The target was the Gamma-butyrobetaine hydroxylase-like N-terminal domain-containing protein from Chloroflexota.

Target sequence: MIRIYFGQHIKIQEQILNRLSIDKVGLYRNKILIRWNDGKECTYDSRELRISCQCAECVEEWSNRKLLDPATVPNDLEVEDHLMIGNYAIQFLWSDGHFTGIFPFNVLYELCP

Starting nanobody, numbered sequentially along its chain: QVQLVESGGGLVQAGASLRLSCAASGSIDIDNIYIRGWYRQAPGKQRELVAAILDRSGKTNYADSVKGRFTISRDRAKNMVYLQMNSLKPEDTAVYYCNFIQKEGGNQRESWGQGTQVTVSS

Predicted structure:
Amino acid sequence: MIRIYFGQHIKIQEQILNRLSIDKVGLYRNKILIRWNDGKECTYDSRELRISCQCAECVEEWSNRKLLDPATVPNDLEVEDHLMIGNYAIQFLWSDGHFTGIFPFNVLYELCP
Amino acid sequence: QVQLVESGGGLVQAGASLRLSCAASGSIDIDNIYIRGWYRQAPGKQRELVAAILDRSGKTNYADSVKGRFTISRDRAKNMVYLQMNSLKPEDTAVYYCNFIQKEGGNQRESWGQGTQVTVSS
């Protein structure tokens, strides 16, 4: 079995213990709206979030060297859909065909503009 | 549960073409299939993504090593995914696996086939 993961699995389990969760997800093409269980509402730019992807195709695990060249991400990049990963992360499907990125809730929360 | 069965593999000469098919059976809700893909694993190597198609939009994702040579397609009504492999090279020799990523109860779930062997002789 192959799973999509982002290389910080120990920290993910610790963040589950903090009970951060998403109450609502709104996908609006170039924007992603998230209401967190503490009432905080965050609006993420889809392209900015796509560029921040930490999956093995975008970032080299051992060095954290960025493999993704931001110039290759279209200026009109959109979010197309999402999948929840357990109770601790969210996976986005992007308009450039990228899907391997998983965002732990604590990471996504800290990225709130 | 969902079962995926690959077909179309075999032994071919370098430069030849093959078309892989993957049939899905079991309790499948077409509206909950999000990504269909092909992975491959050569002896002594880790399984790697070859091609994927986002089911709703039809957008594709290809490994650099196969761009321009391989084409993924799907038939949503028949629960099929295909891989057209042209200009095959010895380095394409691997077991090819079909994969569906679906939503179950709001969560991501994967299904895998058992694989089909593709061997490309020089």

Every structure and binding outcome here was predicted by computation, and none was measured.

Mutant 1 made two CDR3 changes, G106->I and E110->Y, to the starting nanobody, the initial reference. G106 had only grazed target M84, and E110 had no consistent partner. The pair was expected to reduce affinity greatly and was dropped. No reliable binding pose emerged, so neither change could be singled out, although replacing glycine with a branched residue may have strained the loop.

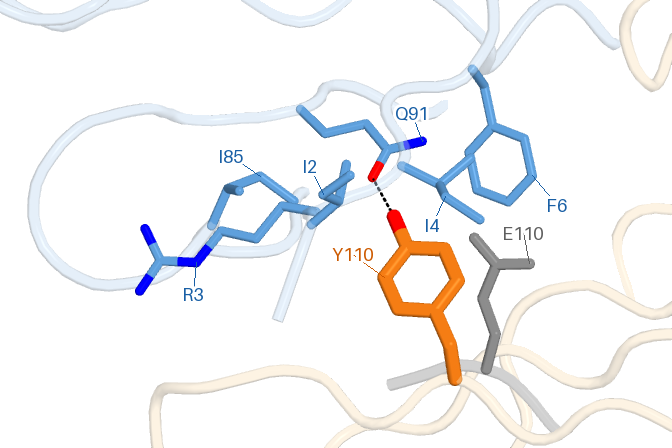
E110->Y with target I2, R3, I4 and F6, showing the old side chain in gray, the new one in orange and target residues in blue. Each close-up shows one of several predicted models, with close polar atoms joined by dashes; the discussion ignores those that don't recur across predictions.

Mutant 2 carried Q108->S in CDR3. The glutamine had rested against target L83 and I85 while its backbone hydrogen-bonded to that of target M84. Serine was expected to reduce affinity, and the reference stood. The backbone bond and L83 contact survived, and binder N107 reached target G86, but I85 was lost. Serine was probably too short to cover this strand.

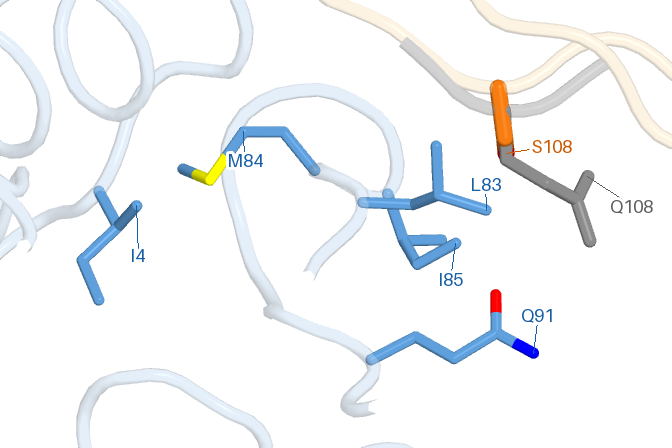
Q108->S beside target L83, M84, I85 and Q91.

In mutant 3, S57->T altered a CDR2 serine that had hydrogen-bonded to target E80. A large reduction in affinity was expected, so serine stayed. The binder could not be placed with confidence. Threonine retains the hydroxyl, which suggested that its extra methyl group did not suit the loop or its approach to E80.

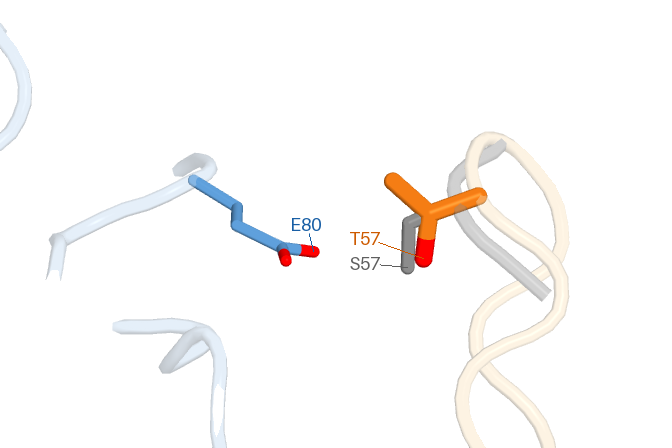
S57->T near target E80, with the mutant superimposed on the reference pose.

Mutant 4 introduced L54->N in CDR2, where leucine had lain against target L93 and G97. This change was expected to reduce affinity and was set aside. Asparagine merely brushed target E80. Binder Y34 and K103 gained polar contacts with target D81, and K103 with the H82 backbone, but these apparently could not make up for the lost hydrophobic packing.

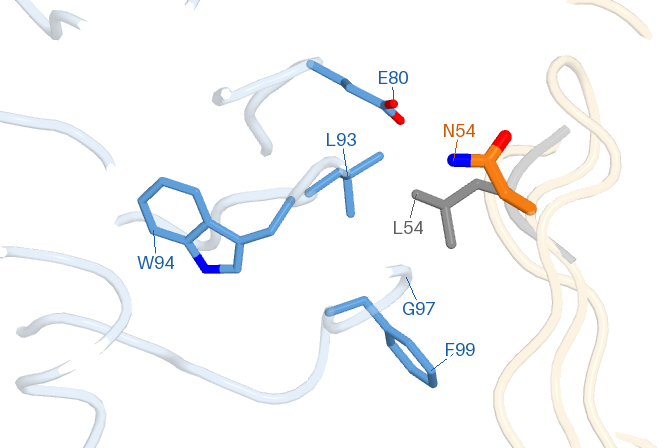
L54->N among target E80, L93, G97 and F99.

Mutant 5 tested E110->L alone, at the CDR3 position that had lacked a stable target contact. Leucine was expected to reduce affinity sharply, and glutamate was retained. The new side chain found no steady partner either, yet the pose shifted and binder L54 came away from target L93. The glutamate may have supported the binding geometry indirectly, though the contacts did not reveal how.

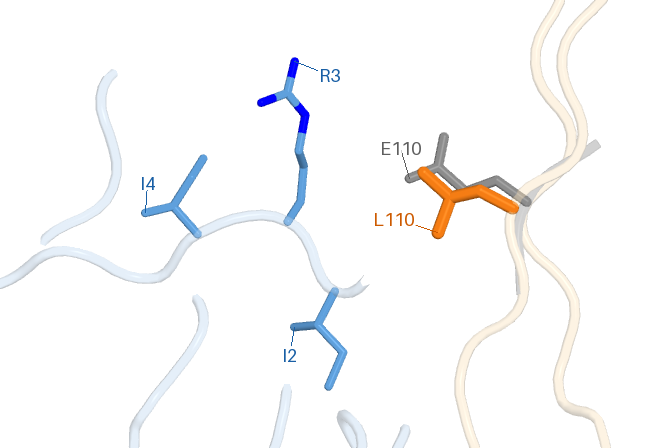
E110->L alongside target I2, R3 and I4.

Mutant 6 combined L54->T in CDR2 with N107->L in CDR3. L54 had touched target L93 and G97, and N107 had touched M84. Together they were expected to reduce affinity, and neither was kept. L107 covered target M84 and G86, but T54 had no lasting contact, and binder N61 lost its hydrogen bond to G97. The polar gains of mutant 4 reappeared. That resemblance pointed to a smaller, polar residue at 54 as the likelier cause.

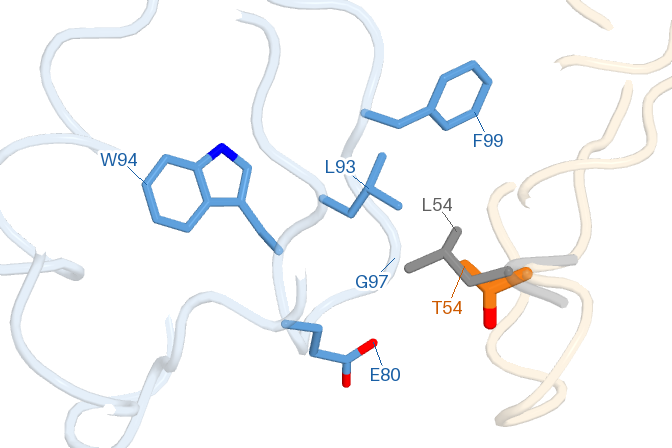
L54->T with target E80, L93, G97 and F99.

In mutant 7, K59->R replaced a CDR2 lysine that had hydrogen-bonded to the backbone of target S95. Arginine was expected to enhance affinity, and this mutant became the reference. R59 preserved the bond, leaned on target E80 and S95, and formed a salt bridge with E80, while binder N107 picked up target G86. The broad guanidinium group plausibly let one side chain engage both the acid and the backbone in this setting.

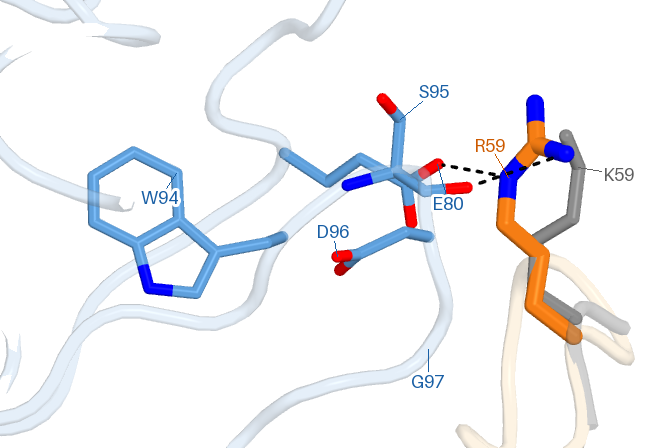
K59->R next to target E80, S95, D96 and G97.

Mutant 8 brought Y34->R to CDR1, where tyrosine had sat against target D81, L83 and L93. An enhancement of affinity was expected, so R34 joined R59 in the reference. The ring's packing gave way to a salt bridge with D81, and binder K103 formed another with the same aspartate. Binder R59 exchanged its E80 bridge for contacts with target D96 and G97, and binder L54 lost contact with target L93 and F99. Pairing charges at D81 seemed to outweigh those losses.

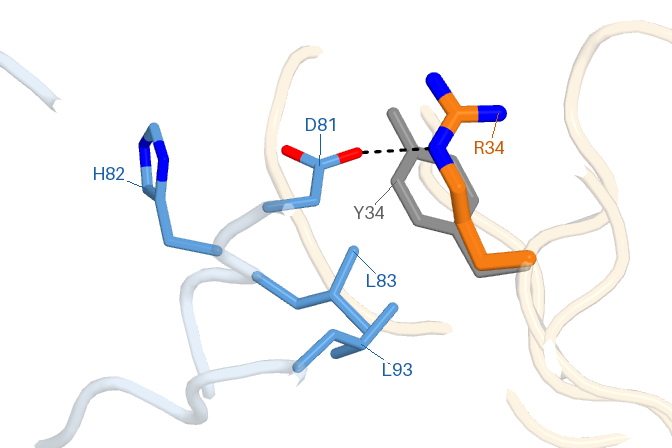
Y34->R facing target D81, H82, L83 and L93.

Mutant 9 made the CDR2 change R56->Y, at an arginine that formed a salt bridge with target D81 in the reference. It was expected to reduce affinity and went no further. Tyrosine held no steady contact, and binder R59 left target G97, although binder Q108 gained a hydrogen bond to target Q91. Removing positive charge near D81 was the probable cost.

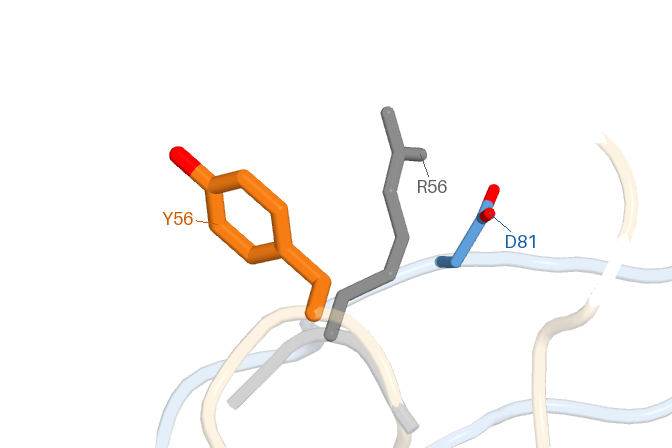
R56->Y near target D81.

Mutant 10 restored the original lysine through R59->K. The arginine had been bonded to the backbone of target S95 and in contact with D96 and G97. Affinity was expected to stay about the same, and the reference kept R59. Lysine touched D96 and G97 without the hydrogen bond, while binder L54 met target E80. Arginine's earlier advantage may have faded once its E80 salt bridge was gone.

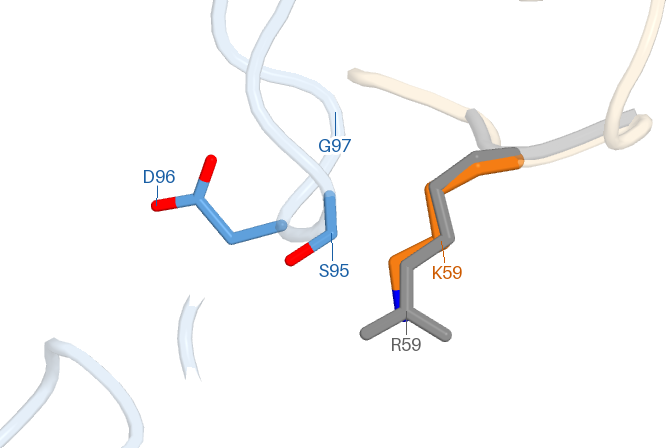
R59->K beside target S95, D96 and G97.

In mutant 11, I35->F enlarged a CDR1 side chain that had nestled against target L93 and F99. The change was expected to reduce affinity severely and was discarded. The binder adopted a different pose, with F35 on target D96 and G97. The rigid ring was probably too bulky for the space that isoleucine had filled.

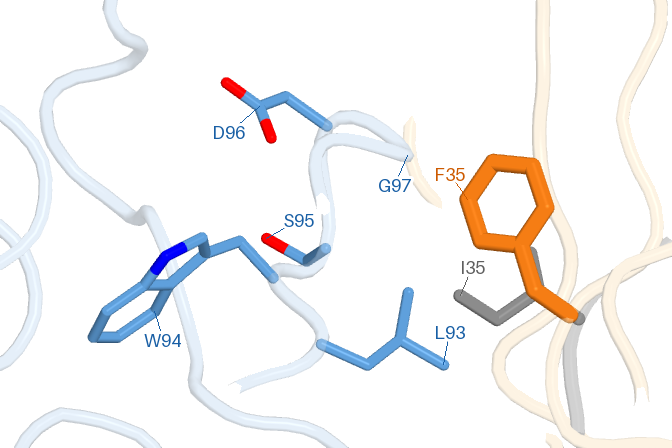
I35->F with target L93, D96 and G97, the reference binder being superimposed on the new pose.

Mutant 12 carried T60->R in CDR2, where threonine had only skimmed target D96 and G97. The expected affinity was essentially unchanged, and T60 remained. Arginine made no persistent contact, suggesting that added positive charge did little unless it was placed to meet an acid.

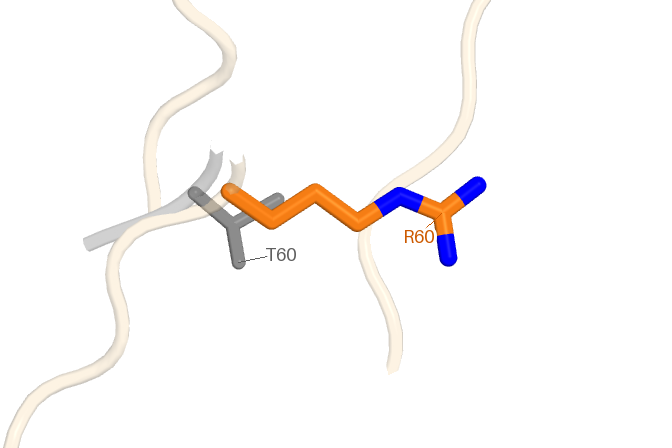
T60->R, with no target residue near enough to be drawn.

Mutant 13 paired I35->L in CDR1 with N61->V in CDR2. I35 had contacted target L93 and F99, while N61 had lain against target G97 and hydrogen-bonded to its backbone. The combination was expected to reduce affinity, leaving the reference in place. L35 kept only F99, V61 touched G97 without the bond, and binder I101 lost F99. Either the altered branching at 35 or the missing amide at 61 could have been responsible.

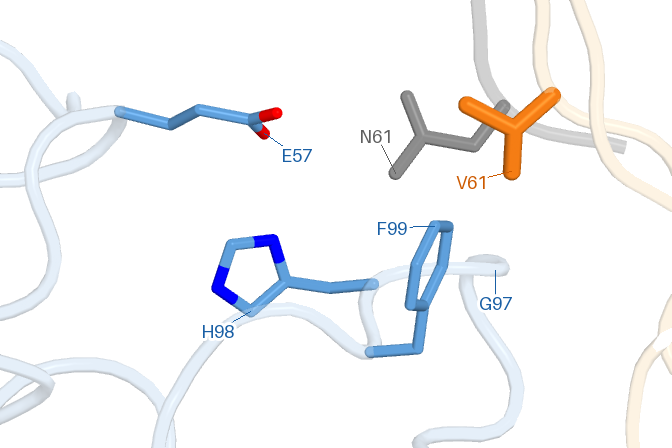
N61->V among target E57, G97, H98 and F99.

Mutant 14 joined I35->V in CDR1 to N107->Y in CDR3. Isoleucine had rested on target L93 and F99, and N107 by now only brushed target M84 and G86. These changes were expected to enhance affinity, and both entered the reference. Valine retained L93 and F99, tyrosine settled against M84 and G86, and binder Q108 gained a hydrogen bond to target Q91. The ring plausibly covered more of the strand while valine preserved a compact, beta-branched fit, but neither change was tested alone.

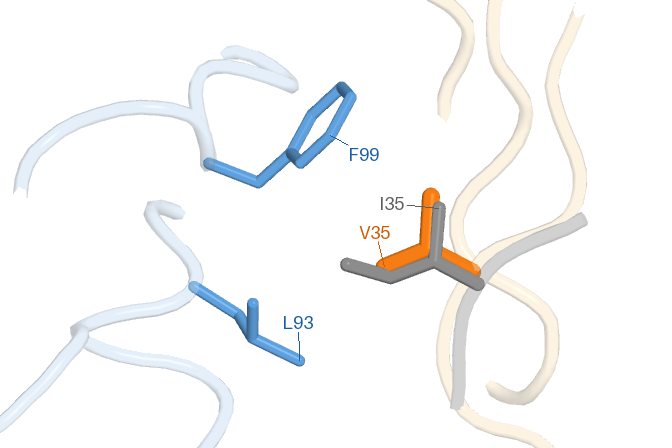
I35->V against target L93 and F99.

Mutant 15 revisited R59->K in this new reference, where arginine touched only target D96. Little difference in affinity was expected, and the change was not adopted. Lysine lay against D96 and G97, so the two basic residues appeared interchangeable beside this target loop.

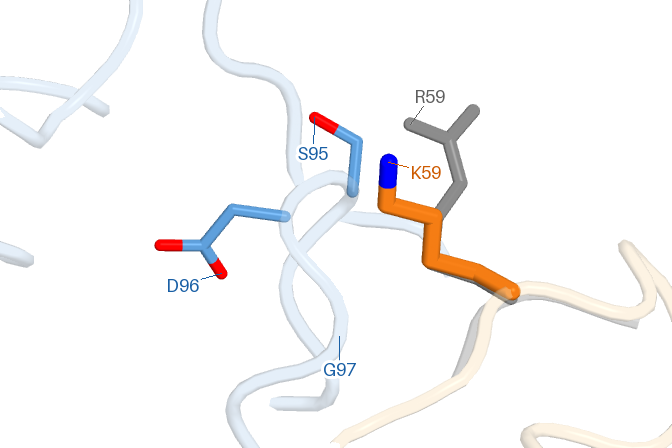
R59->K along target S95, D96 and G97.

In mutant 16, R59->S put a short, neutral residue in place of the same arginine on target D96. Serine was expected to leave affinity much as it was, and the reference stood. It hydrogen-bonded to the backbone of target S95, perhaps offsetting the lost packing. Neither length nor charge seemed necessary at 59 by this stage.

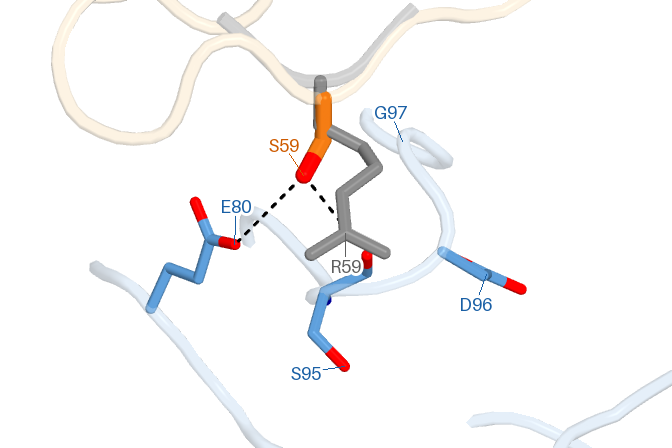
R59->S with target E80, S95, D96 and G97.

Mutant 17 introduced S57->D in CDR2 and Q108->D in CDR3. S57 had hydrogen-bonded to target E80, and Q108 had covered target L83 and I85 while bonding to Q91 and the M84 backbone. The pair was expected to reduce affinity drastically and was rejected. No dependable pose remained to inspect. Repulsion between D57 and target E80 was plausible, as was lost reach at 108, and both positions had already been sensitive to uncharged replacements.

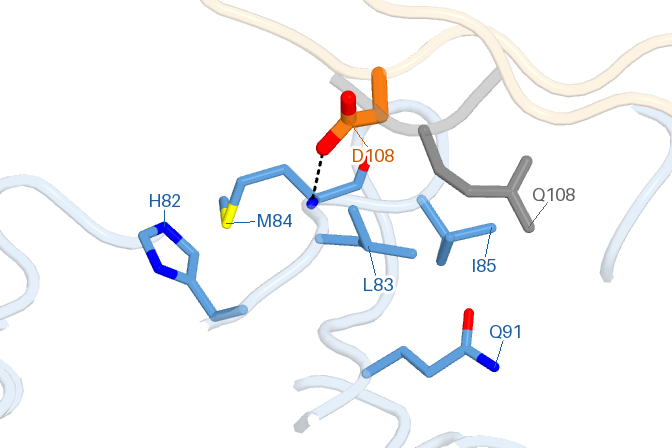
Q108->D beside target L83, M84, I85 and Q91.

Mutant 18 made two CDR3 changes, I101->V and K103->R. I101 had touched target F99, while K103 had formed a salt bridge with target D81, bonded to the H82 backbone and rested on L83. A steep reduction in affinity was expected, so neither was carried forward. Both new residues kept the same partners, leaving the result unexplained by the contacts. Chemically similar residues were evidently no guarantee of a similar prediction.

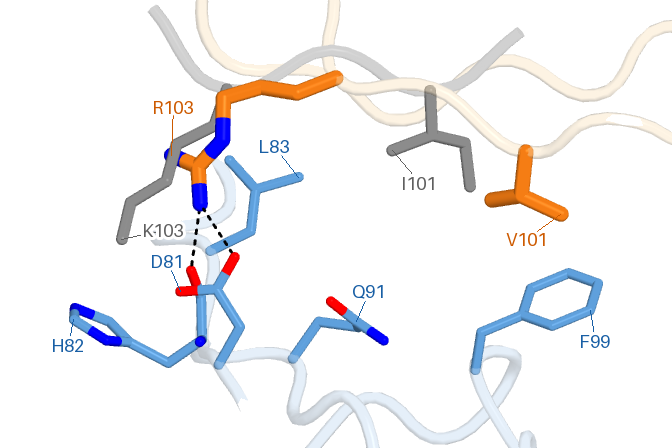
K103->R and I101->V with target D81, H82, L83 and F99.

Mutant 19 combined R59->K in CDR2 with Q102->E in CDR3. R59 had leaned on target D96, and Q102 had no regular partner. Affinity was expected to hold roughly level, and the reference was retained. Lysine kept D96, and glutamate only grazed target L83, which suggested that both changes were peripheral to binding.

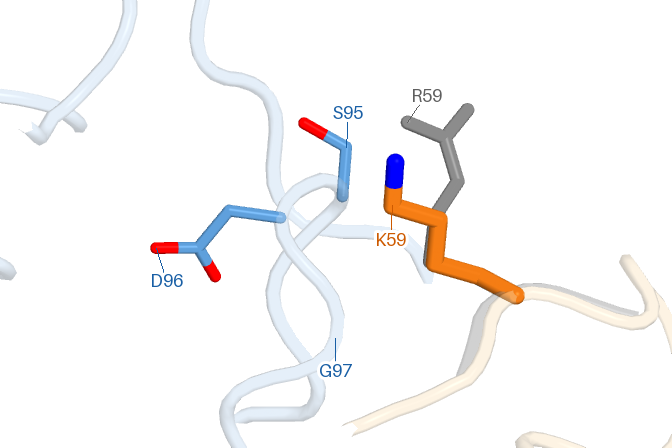
R59->K near target S95, D96 and G97.

The best design overall was mutant 14, carrying Y34->R, I35->V, K59->R and N107->Y. Together these changes were expected to enhance affinity greatly over the starting nanobody, and the interface was predicted with confidence.

Final sequence: QVQLVESGGGLVQAGASLRLSCAASGSIDIDNIRVRGWYRQAPGKQRELVAAILDRSGRTNYADSVKGRFTISRDRAKNMVYLQMNSLKPEDTAVYYCNFIQKEGGYQRESWGQGTQVTVSS

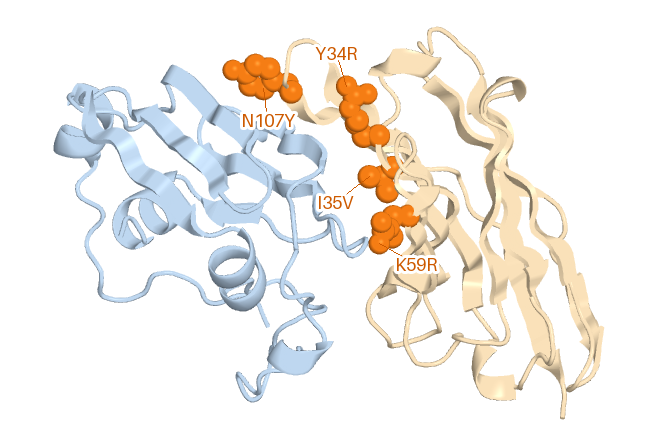
The whole final complex, with the target in pale blue, the binder in pale orange and side chains that differ from the start as orange spheres.

The predictions favored a binder that matched three neighboring features of this target. At the acidic pair E80 and D81, they favored positive charge directed at D81 from binder R34, R56 and K103, with a small serine at 57 to hydrogen-bond to E80. Around target L93, G97 and F99, they favored compact hydrophobic side chains: valine or isoleucine at binder position 35, leucine at 54 and isoleucine at 101. Binder L49 and A52, never varied, also met F99, and N61 bonded to the G97 backbone. Along target L83 to G86, they favored backbone pairing of binder G106 and Q108 with M84, a glutamine at 108 long enough to reach I85 and Q91, and, in company with V35, a tyrosine at 107.

Binder positions 59, 60 and 102 tolerated the replacements tried once R34 was present. The predictions disfavored an aromatic ring at 35, small polar residues at 54, threonine at 57, tyrosine in place of R56, a shortened side chain at 108 and a hydrophobic replacement for E110. They also favored keeping I101 and K103 over the similar pairing of valine and arginine.